# Minibinder variants against a Flavobacteriaceae lipocalin family protein

The target is a lipocalin family protein from Flavobacteriaceae.

Target sequence: MKQIIIVLSAFILLSCNQNHKKEDLLGTWDIVSSIDIETGEVEEFPESDEELLAEFKSDSLYLIENSNPTNVFSWRINRDTLFLNEADTVYIKELTADKLVVEYDFIGMIRLELKKRKQ

Starting binder: SELQMKKKKLASLYGRIEYALIILNIKMRKFIKKAEEAGGGDEEVIKELIKDRGEIKRMIAKIELRIEQYEKLEKEIIELMQ

Predicted starting complex, target first:
């Protein structure tokens, strides 16, 4: 009885073939959690307490801590991959109107969850 | 060129370390605040503080490894420039 496996495989294939659009990333995102993938350790960032933001402009990505820009990157996307400074690879795991999940090798593979900031 | 590629890798590694230091600072501030608010003797808060301390120690160790990689790459770049 492999029908469940066939349905799950089709679902997984649909999820793996996402093409993300640049326009869907534009704007300001709150970084709300960080998960160390290897250990499962979680850090949560309440939106009101820490104000850790990612701001995607058309040609630049700004990381902002407590209203101070800390890093600036050039950026582009190709399918499920976000390239920073043409050197770093960030994997887009989920992108909706109000949620962004990425994975990136900071000091070990980290999964970040971001939430679109309301105007 | 090999020199140009290594310079880009150095800048990338610097950015990864800088981000990790921002996260470490946030973890340390949360730890200090929780320790100050504990007052004394709450077993569940003490268990959380011990766990948080372990996470901080592990993060420091990971950052130290990246700094070693940075220093090695910086030396390679200096040698190529000579």
């Amino acid at each position: 009885m492999k029908q469940i496996i066939i349905v799950l495989s089709a679902f997984i294939l649909l999820s793996c073939n996402q093409n993300h659009k640049k326009e869907d990333l534009l704007g300001t995102w709150d970084i709300v959690s960080s998960i160390d993938i290897e250990t499962g350790e979680v850090e949560e960032f309440p939106e009101s307490d820490e104000e850790l933001l990612a701001e995607f402009k058309s040609d630049s990505l700004y990381l902002i801590e407590n209203s101070n820009p800390t890093n600036v990157f050039s950026w582009r996307i190709n399918r499920d991959t976000l390239f920073l400074n043409e050197a770093d690879t960030v994997y887009i795991k989920e992108l909706t109107a109000d949620k962004l999940v990425v994975e990136y090798d900071f000091i070990g593979m980290i999964r970040l969850e971001l939430k679109k900031r309301k105007q | 060129s090999e020199l140009q590629m290594k310079k880009k890798k150095l800048a990338s590694l610097y950015g990864r370390i800088e981000y990790a230091l921002i996260i470490l600072n946030i973890k340390m501030r949360k730890f200090i605040k929780k320790a100050e608010e504990a007052g004394g003797g709450d077993e569940e808060v003490i268990k959380e503080l011990i766990k948080d301390r372990g996470e901080i120690k592990r993060m420091i160790a990971k950052i130290e490894l990246r700094i070693e990689q940075y220093e090695k790459l910086e030396k390679e770049i200096i040698e190529l420039m000579q």

Every structure and binding outcome here is computed, and none comes from a measurement.

## 1. R16K and R66A

The predicted affinity class for R16K with R66A is greatly improved over the start, and this variant becomes the incumbent. On binder helix 1, Lys16 keeps the salt bridge to target Asp88 but loses a hydrogen bond to Tyr104. On helix 2, Ala66 gives up a salt bridge to target Asp105 and lies against Phe106 and Ile107. The binder shifts, bringing helix 1 against target Asn85 and Ala87. Shorter side chains may allow a better fit, though neither mutation is tested alone.

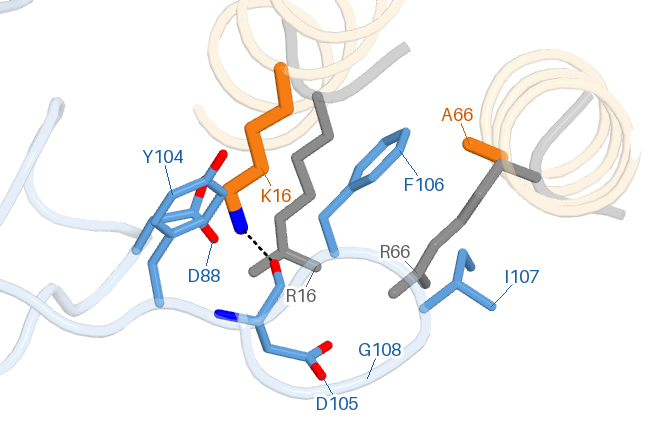
R16K and R66A near target Asp88 and Tyr104 to Gly108, with old side chains gray, new ones orange and target residues blue. Dashes in these pictures mark polar contacts in a single prediction; the text goes by what most predictions agree on, which may be fewer bonds.

## 2. I22L and K30Y

I22L with K30Y is expected to leave the binder holding the target less tightly, so both are dropped. Binder Leu22 still meets target Glu65 and adds Leu52. Binder Tyr30 finds no lasting partner, whereas lysine pairs with target Glu43 and hydrogen-bonds to the Glu44 backbone. Losing a positive charge beside this acidic strand is a plausible cause.

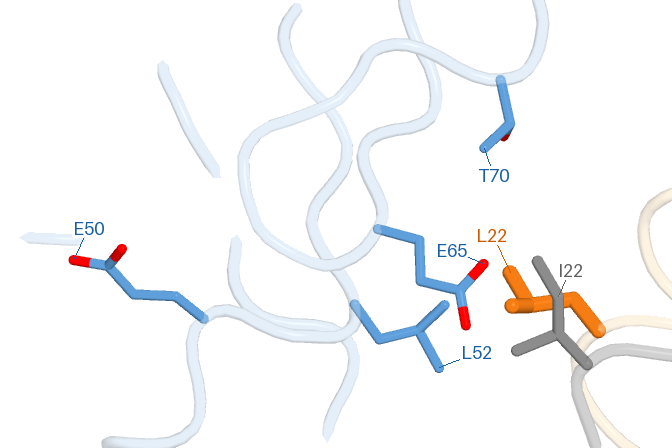
I22L beside target Glu50, Leu52, Glu65 and Thr70.

## 3. K16F

Carrying K16F, the modelled complex appears about as stable as the incumbent, which stays. Binder Phe16 gives up the salt bridge to target Asp88 and the hydrogen bond to the Asp105 backbone, but rests against Leu84, Asp88, Tyr104 and Phe106. Added nonpolar contact seems to offset the polar losses.

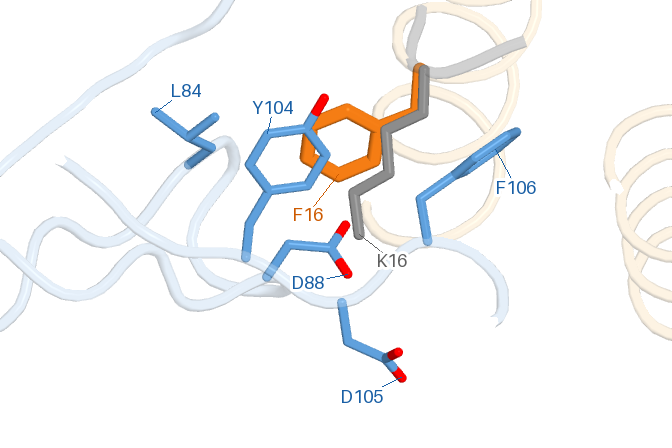
K16F among target Leu84, Asp88, Tyr104 and Phe106.

## 4. S12T

The predicted affinity class for S12T is improved, and the mutation is carried forward. Binder Ser12 hydrogen-bonds to target Asp88. Threonine bonds to target Asn85 instead, stays against Asp88 and reaches Phe73. Its extra methyl group probably suits a site where an aromatic ring adjoins polar side chains.

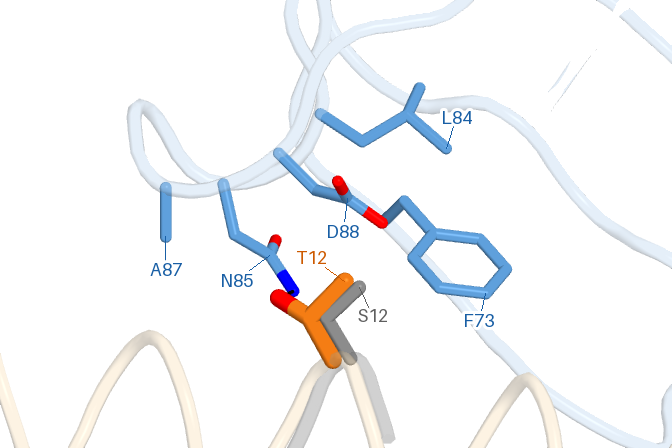
S12T with target Phe73, Asn85 and Asp88.

## 5. K8A and K27Y

K8A with K27Y is predicted to loosen binding, and the incumbent stands. Binder position 8 only grazes the target with either side chain. Binder Tyr27 still touches target Glu43 but cannot form lysine's salt bridge, which makes it the likelier source of the loss.

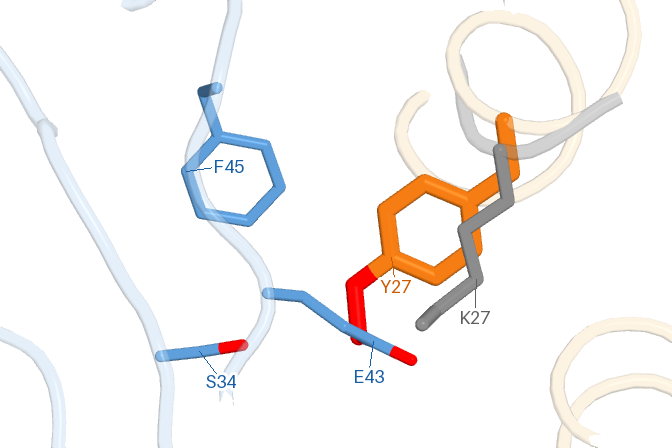
K27Y near target Ser34, Glu43 and Phe45.

## 6. R58Y and K62F

With R58Y and K62F, the modelled complex appears far less stable than the incumbent, and the pair is discarded. The mutations remove two helix 2 salt bridges, from binder Arg58 to target Glu41 and from binder Lys62 to target Asp36. Those charges may help anchor the helix, but the variant cannot be placed reliably on the target, so its contacts are unknown.

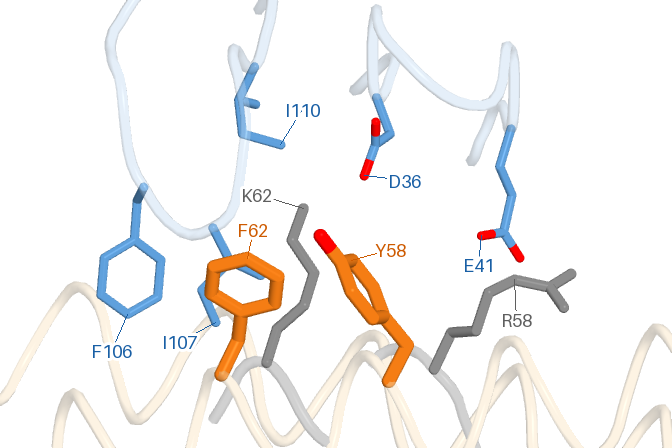
R58Y and K62F with target Asp36, Glu41, Phe106 and Ile107.

## 7. K30R and A66G

The computed affinity class for K30R with A66G is essentially unaltered, and neither is kept. Binder Arg30 retains the salt bridge to target Glu43 and adds one to Glu50, while binder Gly66 loses most of alanine's contact with target Phe106 and Ile107. The effects may cancel, or both may be small.

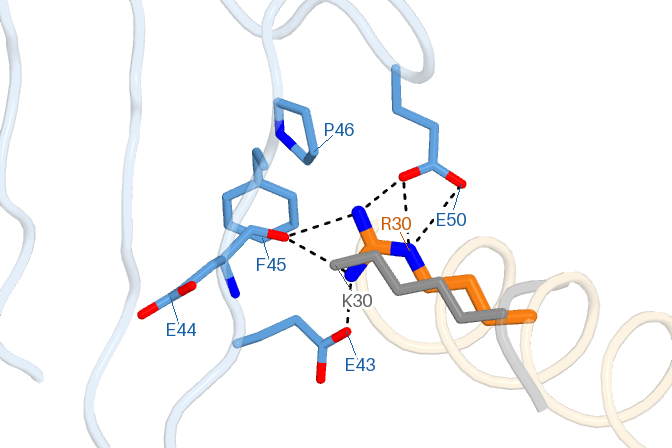
K30R beside target Glu43, Glu44 and Glu50.

## 8. M5I and K30W

M5I with K30W is expected to weaken the binder's hold, so the incumbent remains. Binder Ile5 loses methionine's contact with target Ala87. Binder Trp30 lies against target Glu44, Phe45 and Ser48, but lacks lysine's salt bridge and backbone hydrogen bond, and nearby binder Ile26 parts from target Phe45. An aromatic ring again seems a poor trade at position 30, although M5I may contribute.

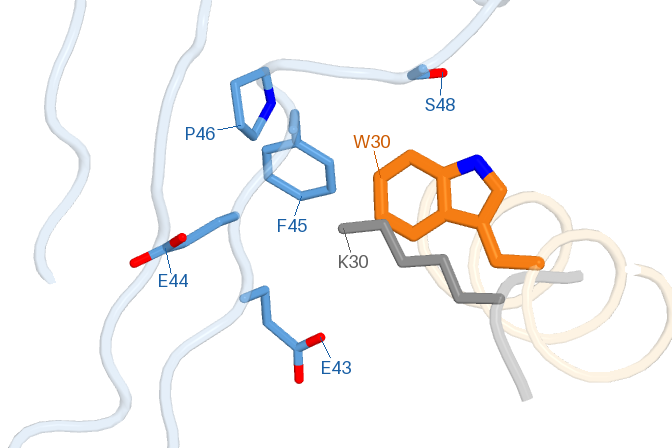
K30W near target Glu43, Glu44, Phe45 and Ser48.

## 9. K30R and R53K

Carrying K30R and R53K, the predicted complex looks about as stable as the incumbent and does not replace it. Binder Arg30 again bridges to target Glu43 and Glu50, with no evident benefit. Binder position 53, on helix 2, makes no consistent contact as arginine or lysine.

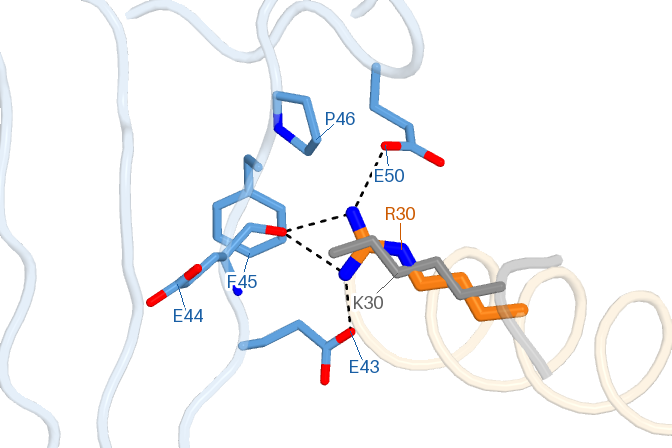
K30R with target Glu43 to Pro46 and Glu50.

## 10. E18H and A20M

Predicted affinity for E18H with A20M stays in about the same class, and neither is adopted. Binder His18 preserves glutamate's hydrogen bond to target Asn71 and also touches Thr70. Binder Met20 meets target Phe106 as alanine does, so its longer side chain finds no new partner.

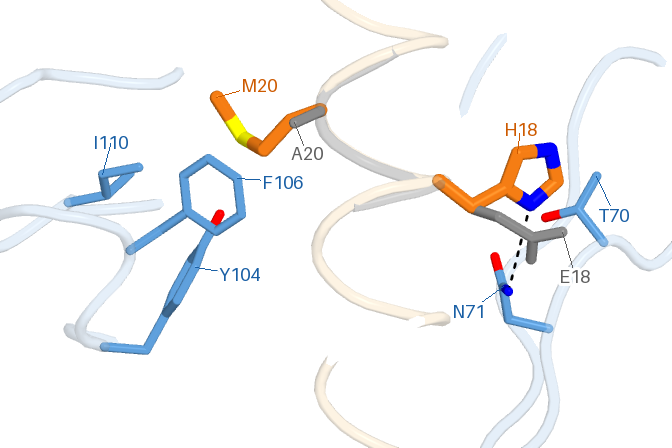
E18H and A20M near target Thr70, Asn71 and Phe106.

## 11. I17T and K62V

I17T with K62V is predicted to leave the binder less tightly bound, and both are set aside. Binder Thr17 keeps isoleucine's contact with target Phe106. Binder Val62 touches target Phe106 and Ile107 but loses the salt bridge to Asp36 and the hydrogen bond to the Ile107 backbone. Binder Ile63 and Ala66 also lose contacts with that loop. Nonpolar contact probably cannot replace lysine's amino group here.

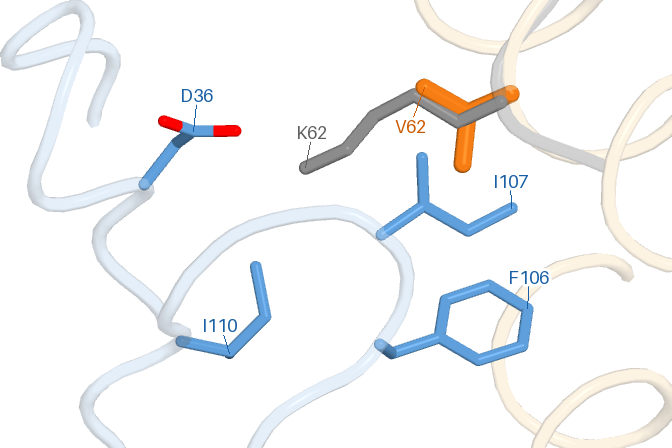
K62V beside target Asp36, Phe106 and Ile107.

## 12. I63L

With I63L, the modelled complex appears roughly as stable as the incumbent, so isoleucine stays. Binder Ile63 rests on target Phe106, whereas leucine only brushes it, suggesting that this contact contributes little.

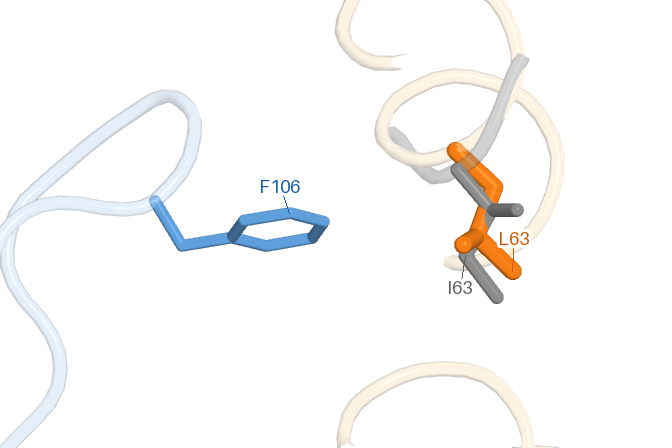
I63L next to target Phe106.

## 13. K62W

The predicted affinity class for K62W is severely compromised, and the mutation is rejected. No dependable bound arrangement emerges, but this single change shows that binder position 62 is sensitive by itself. Tryptophan cannot make lysine's salt bridge to target Asp36, and its bulk may also crowd the loop around Ile107.

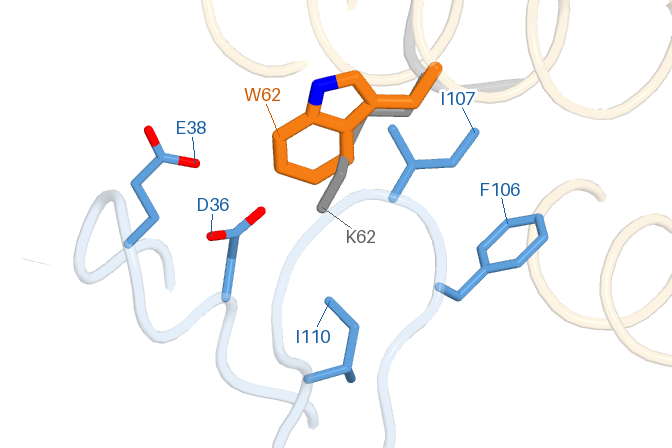
K62W with target Asp36, Glu38, Phe106 and Ile107.

## 14. K16F and Q69K

K16F with Q69K is expected to leave binding about as tight, and the incumbent holds. Binder Phe16 again trades lysine's polar bonds for nonpolar contact, here with target Phe73, Leu84, Tyr104 and Phe106. Binder position 69 hardly reaches target Ile107 before or after.

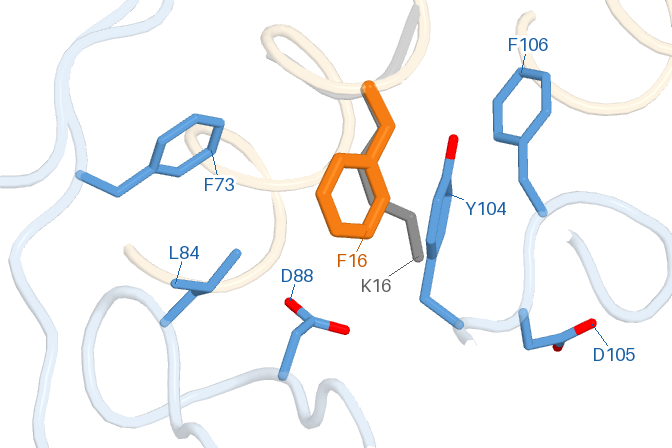
K16F among target Phe73, Leu84, Tyr104 and Phe106.

## 15. E18T and Q69I

Carrying E18T and Q69I, the computed complex seems about as stable as the incumbent, and neither is retained. Binder Thr18 loses the hydrogen bond to target Asn71, which therefore looks dispensable. Binder Ile69, like glutamine, only skims target Ile107.

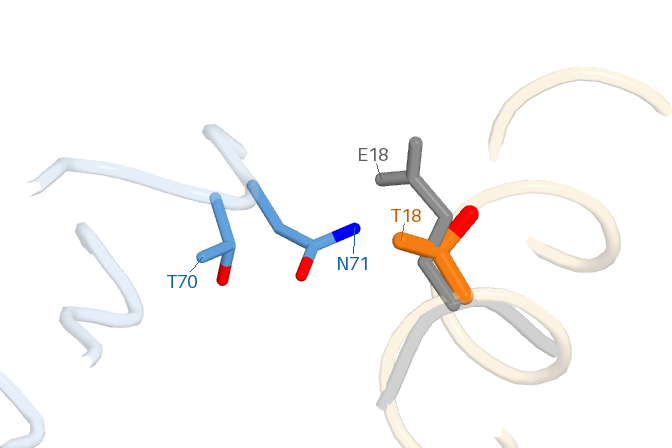
E18T beside target Thr70 and Asn71.

## 16. K30R

The predicted affinity class for K30R alone is essentially unaltered, so lysine stays. Binder Arg30 keeps all of lysine's contacts and adds the salt bridge to target Glu50. That extra pairing apparently brings little, perhaps because the charges give up favorable contact with water to form it.

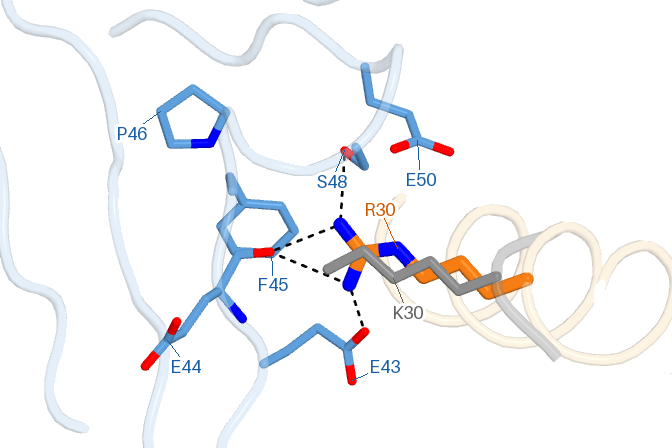
K30R near target Glu43, Glu44, Ser48 and Glu50.

## 17. I22N and K27N

I22N with K27N is predicted to leave the binder far less tightly bound, and both are dropped. Binder Asn22 stays against target Glu65 and replaces isoleucine's packing against Thr70 with a hydrogen bond. Binder Asn27 offers target Glu43 only a hydrogen bond in place of a salt bridge, and binder Lys30 loses its bridge to that residue too. Leaving this glutamate without either charged partner may explain much of the drop, though the loss of nonpolar surface at position 22 could also matter.

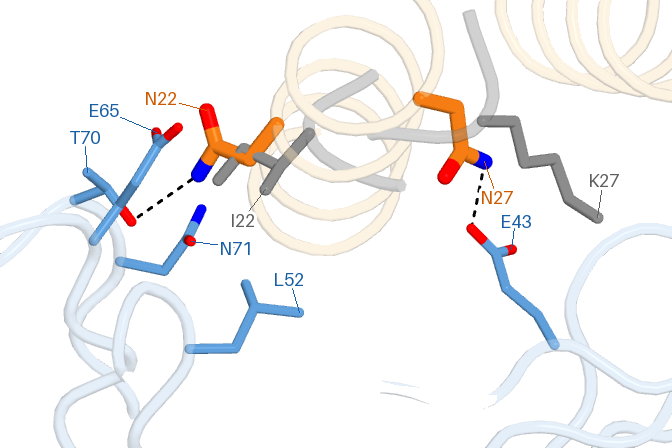
I22N and K27N with target Glu43, Leu52, Glu65 and Thr70.

## 18. T12D

With T12D, the modelled complex appears about as stable as the incumbent, and threonine is kept. Binder Asp12 leaves target Phe73, Asn85 and Asp88 for Ala87 and a hydrogen bond to Thr89. Binder Lys16 also bonds to target Thr89, giving up its links to Asp88 and Asp105. The rearranged contacts seem to be an even exchange.

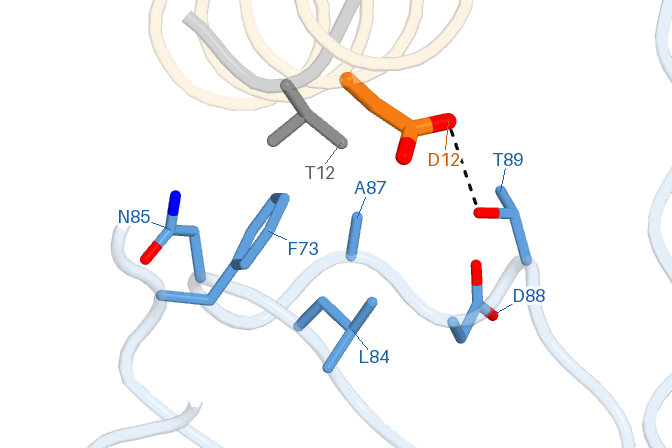
T12D near target Phe73, Asn85, Ala87, Asp88 and Thr89.

## 19. K8N and M59K

The predicted affinity class for K8N with M59K is improved, and both join the incumbent. Binder Asn8 hydrogen-bonds to the backbone of target Asn85, which lysine scarcely reaches. On helix 2, binder Lys59 forms a salt bridge to target Glu43 where methionine has no lasting contact, and binder Lys30 lets go of that glutamate. Both new interactions may help, but their contributions cannot be separated.

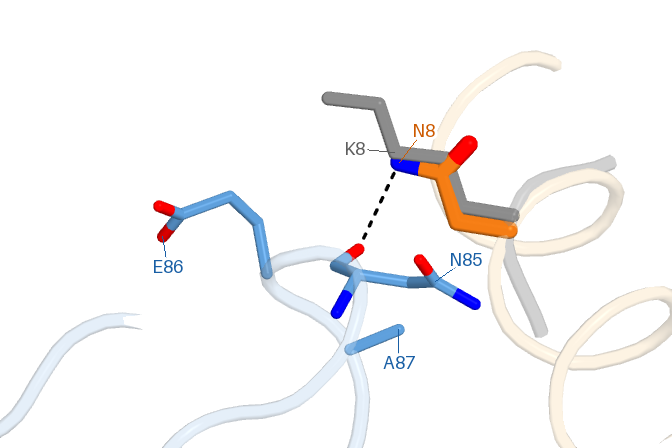
K8N beside target Asn85, Glu86 and Ala87.

## The best design and what the target favors

Variant 19 is the best overall. It carries K8N, S12T, R16K, M59K and R66A, its interface is modelled with confidence, and its predicted binding is far better than that of the start.

Final binder: SELQMKKNKLATLYGKIEYALIILNIKMRKFIKKAEEAGGGDEEVIKELIKDRGEIKRKIAKIELAIEQYEKLEKEIIELMQ

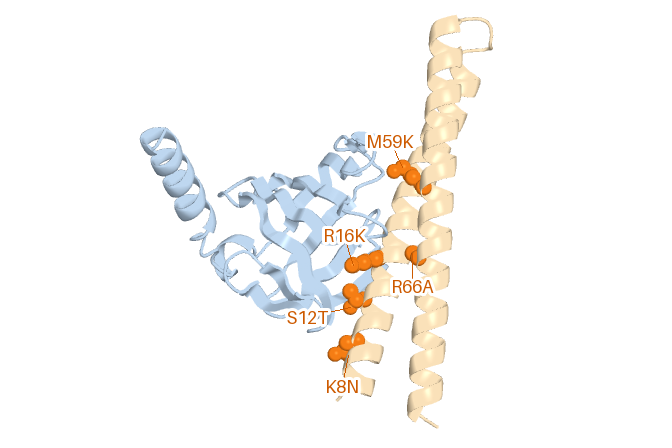
The whole final complex, with the target pale blue, the binder pale orange and side chains that differ from the start as orange spheres.

The predictions favor positive side chains facing the target's acidic strands: binder Lys62 at target Asp36, binder Arg58 at target Glu41, and binder Lys27 and Lys59 at target Glu43. The evidence is clearest for position 62, the only one of these mutated alone. Binder position 30 does about equally well with lysine or arginine.

Near the target's Phe106 and Ile107 loop, the favored combination is a small residue at binder position 66 with lysine or phenylalanine at 16. Position 12 prefers threonine to serine, with aspartate comparable to threonine, and asparagine at 8 supplies a hydrogen bond to the target backbone. Binder Tyr19, Ile23 and Ile26 cover nonpolar target residues, including Leu63, Phe45 and Leu52, though no variant tests them. Binder positions 18, 20, 53, 63 and 69 tolerate the substitutions tried.

The main thing the predictions disfavor is replacing the positive residues along the acidic strands with neutral ones. Every variant that does so at binder position 27, 30, 58 or 62 has weaker predicted binding, and the largest losses come with an aromatic ring at 62 or with asparagines at both 22 and 27.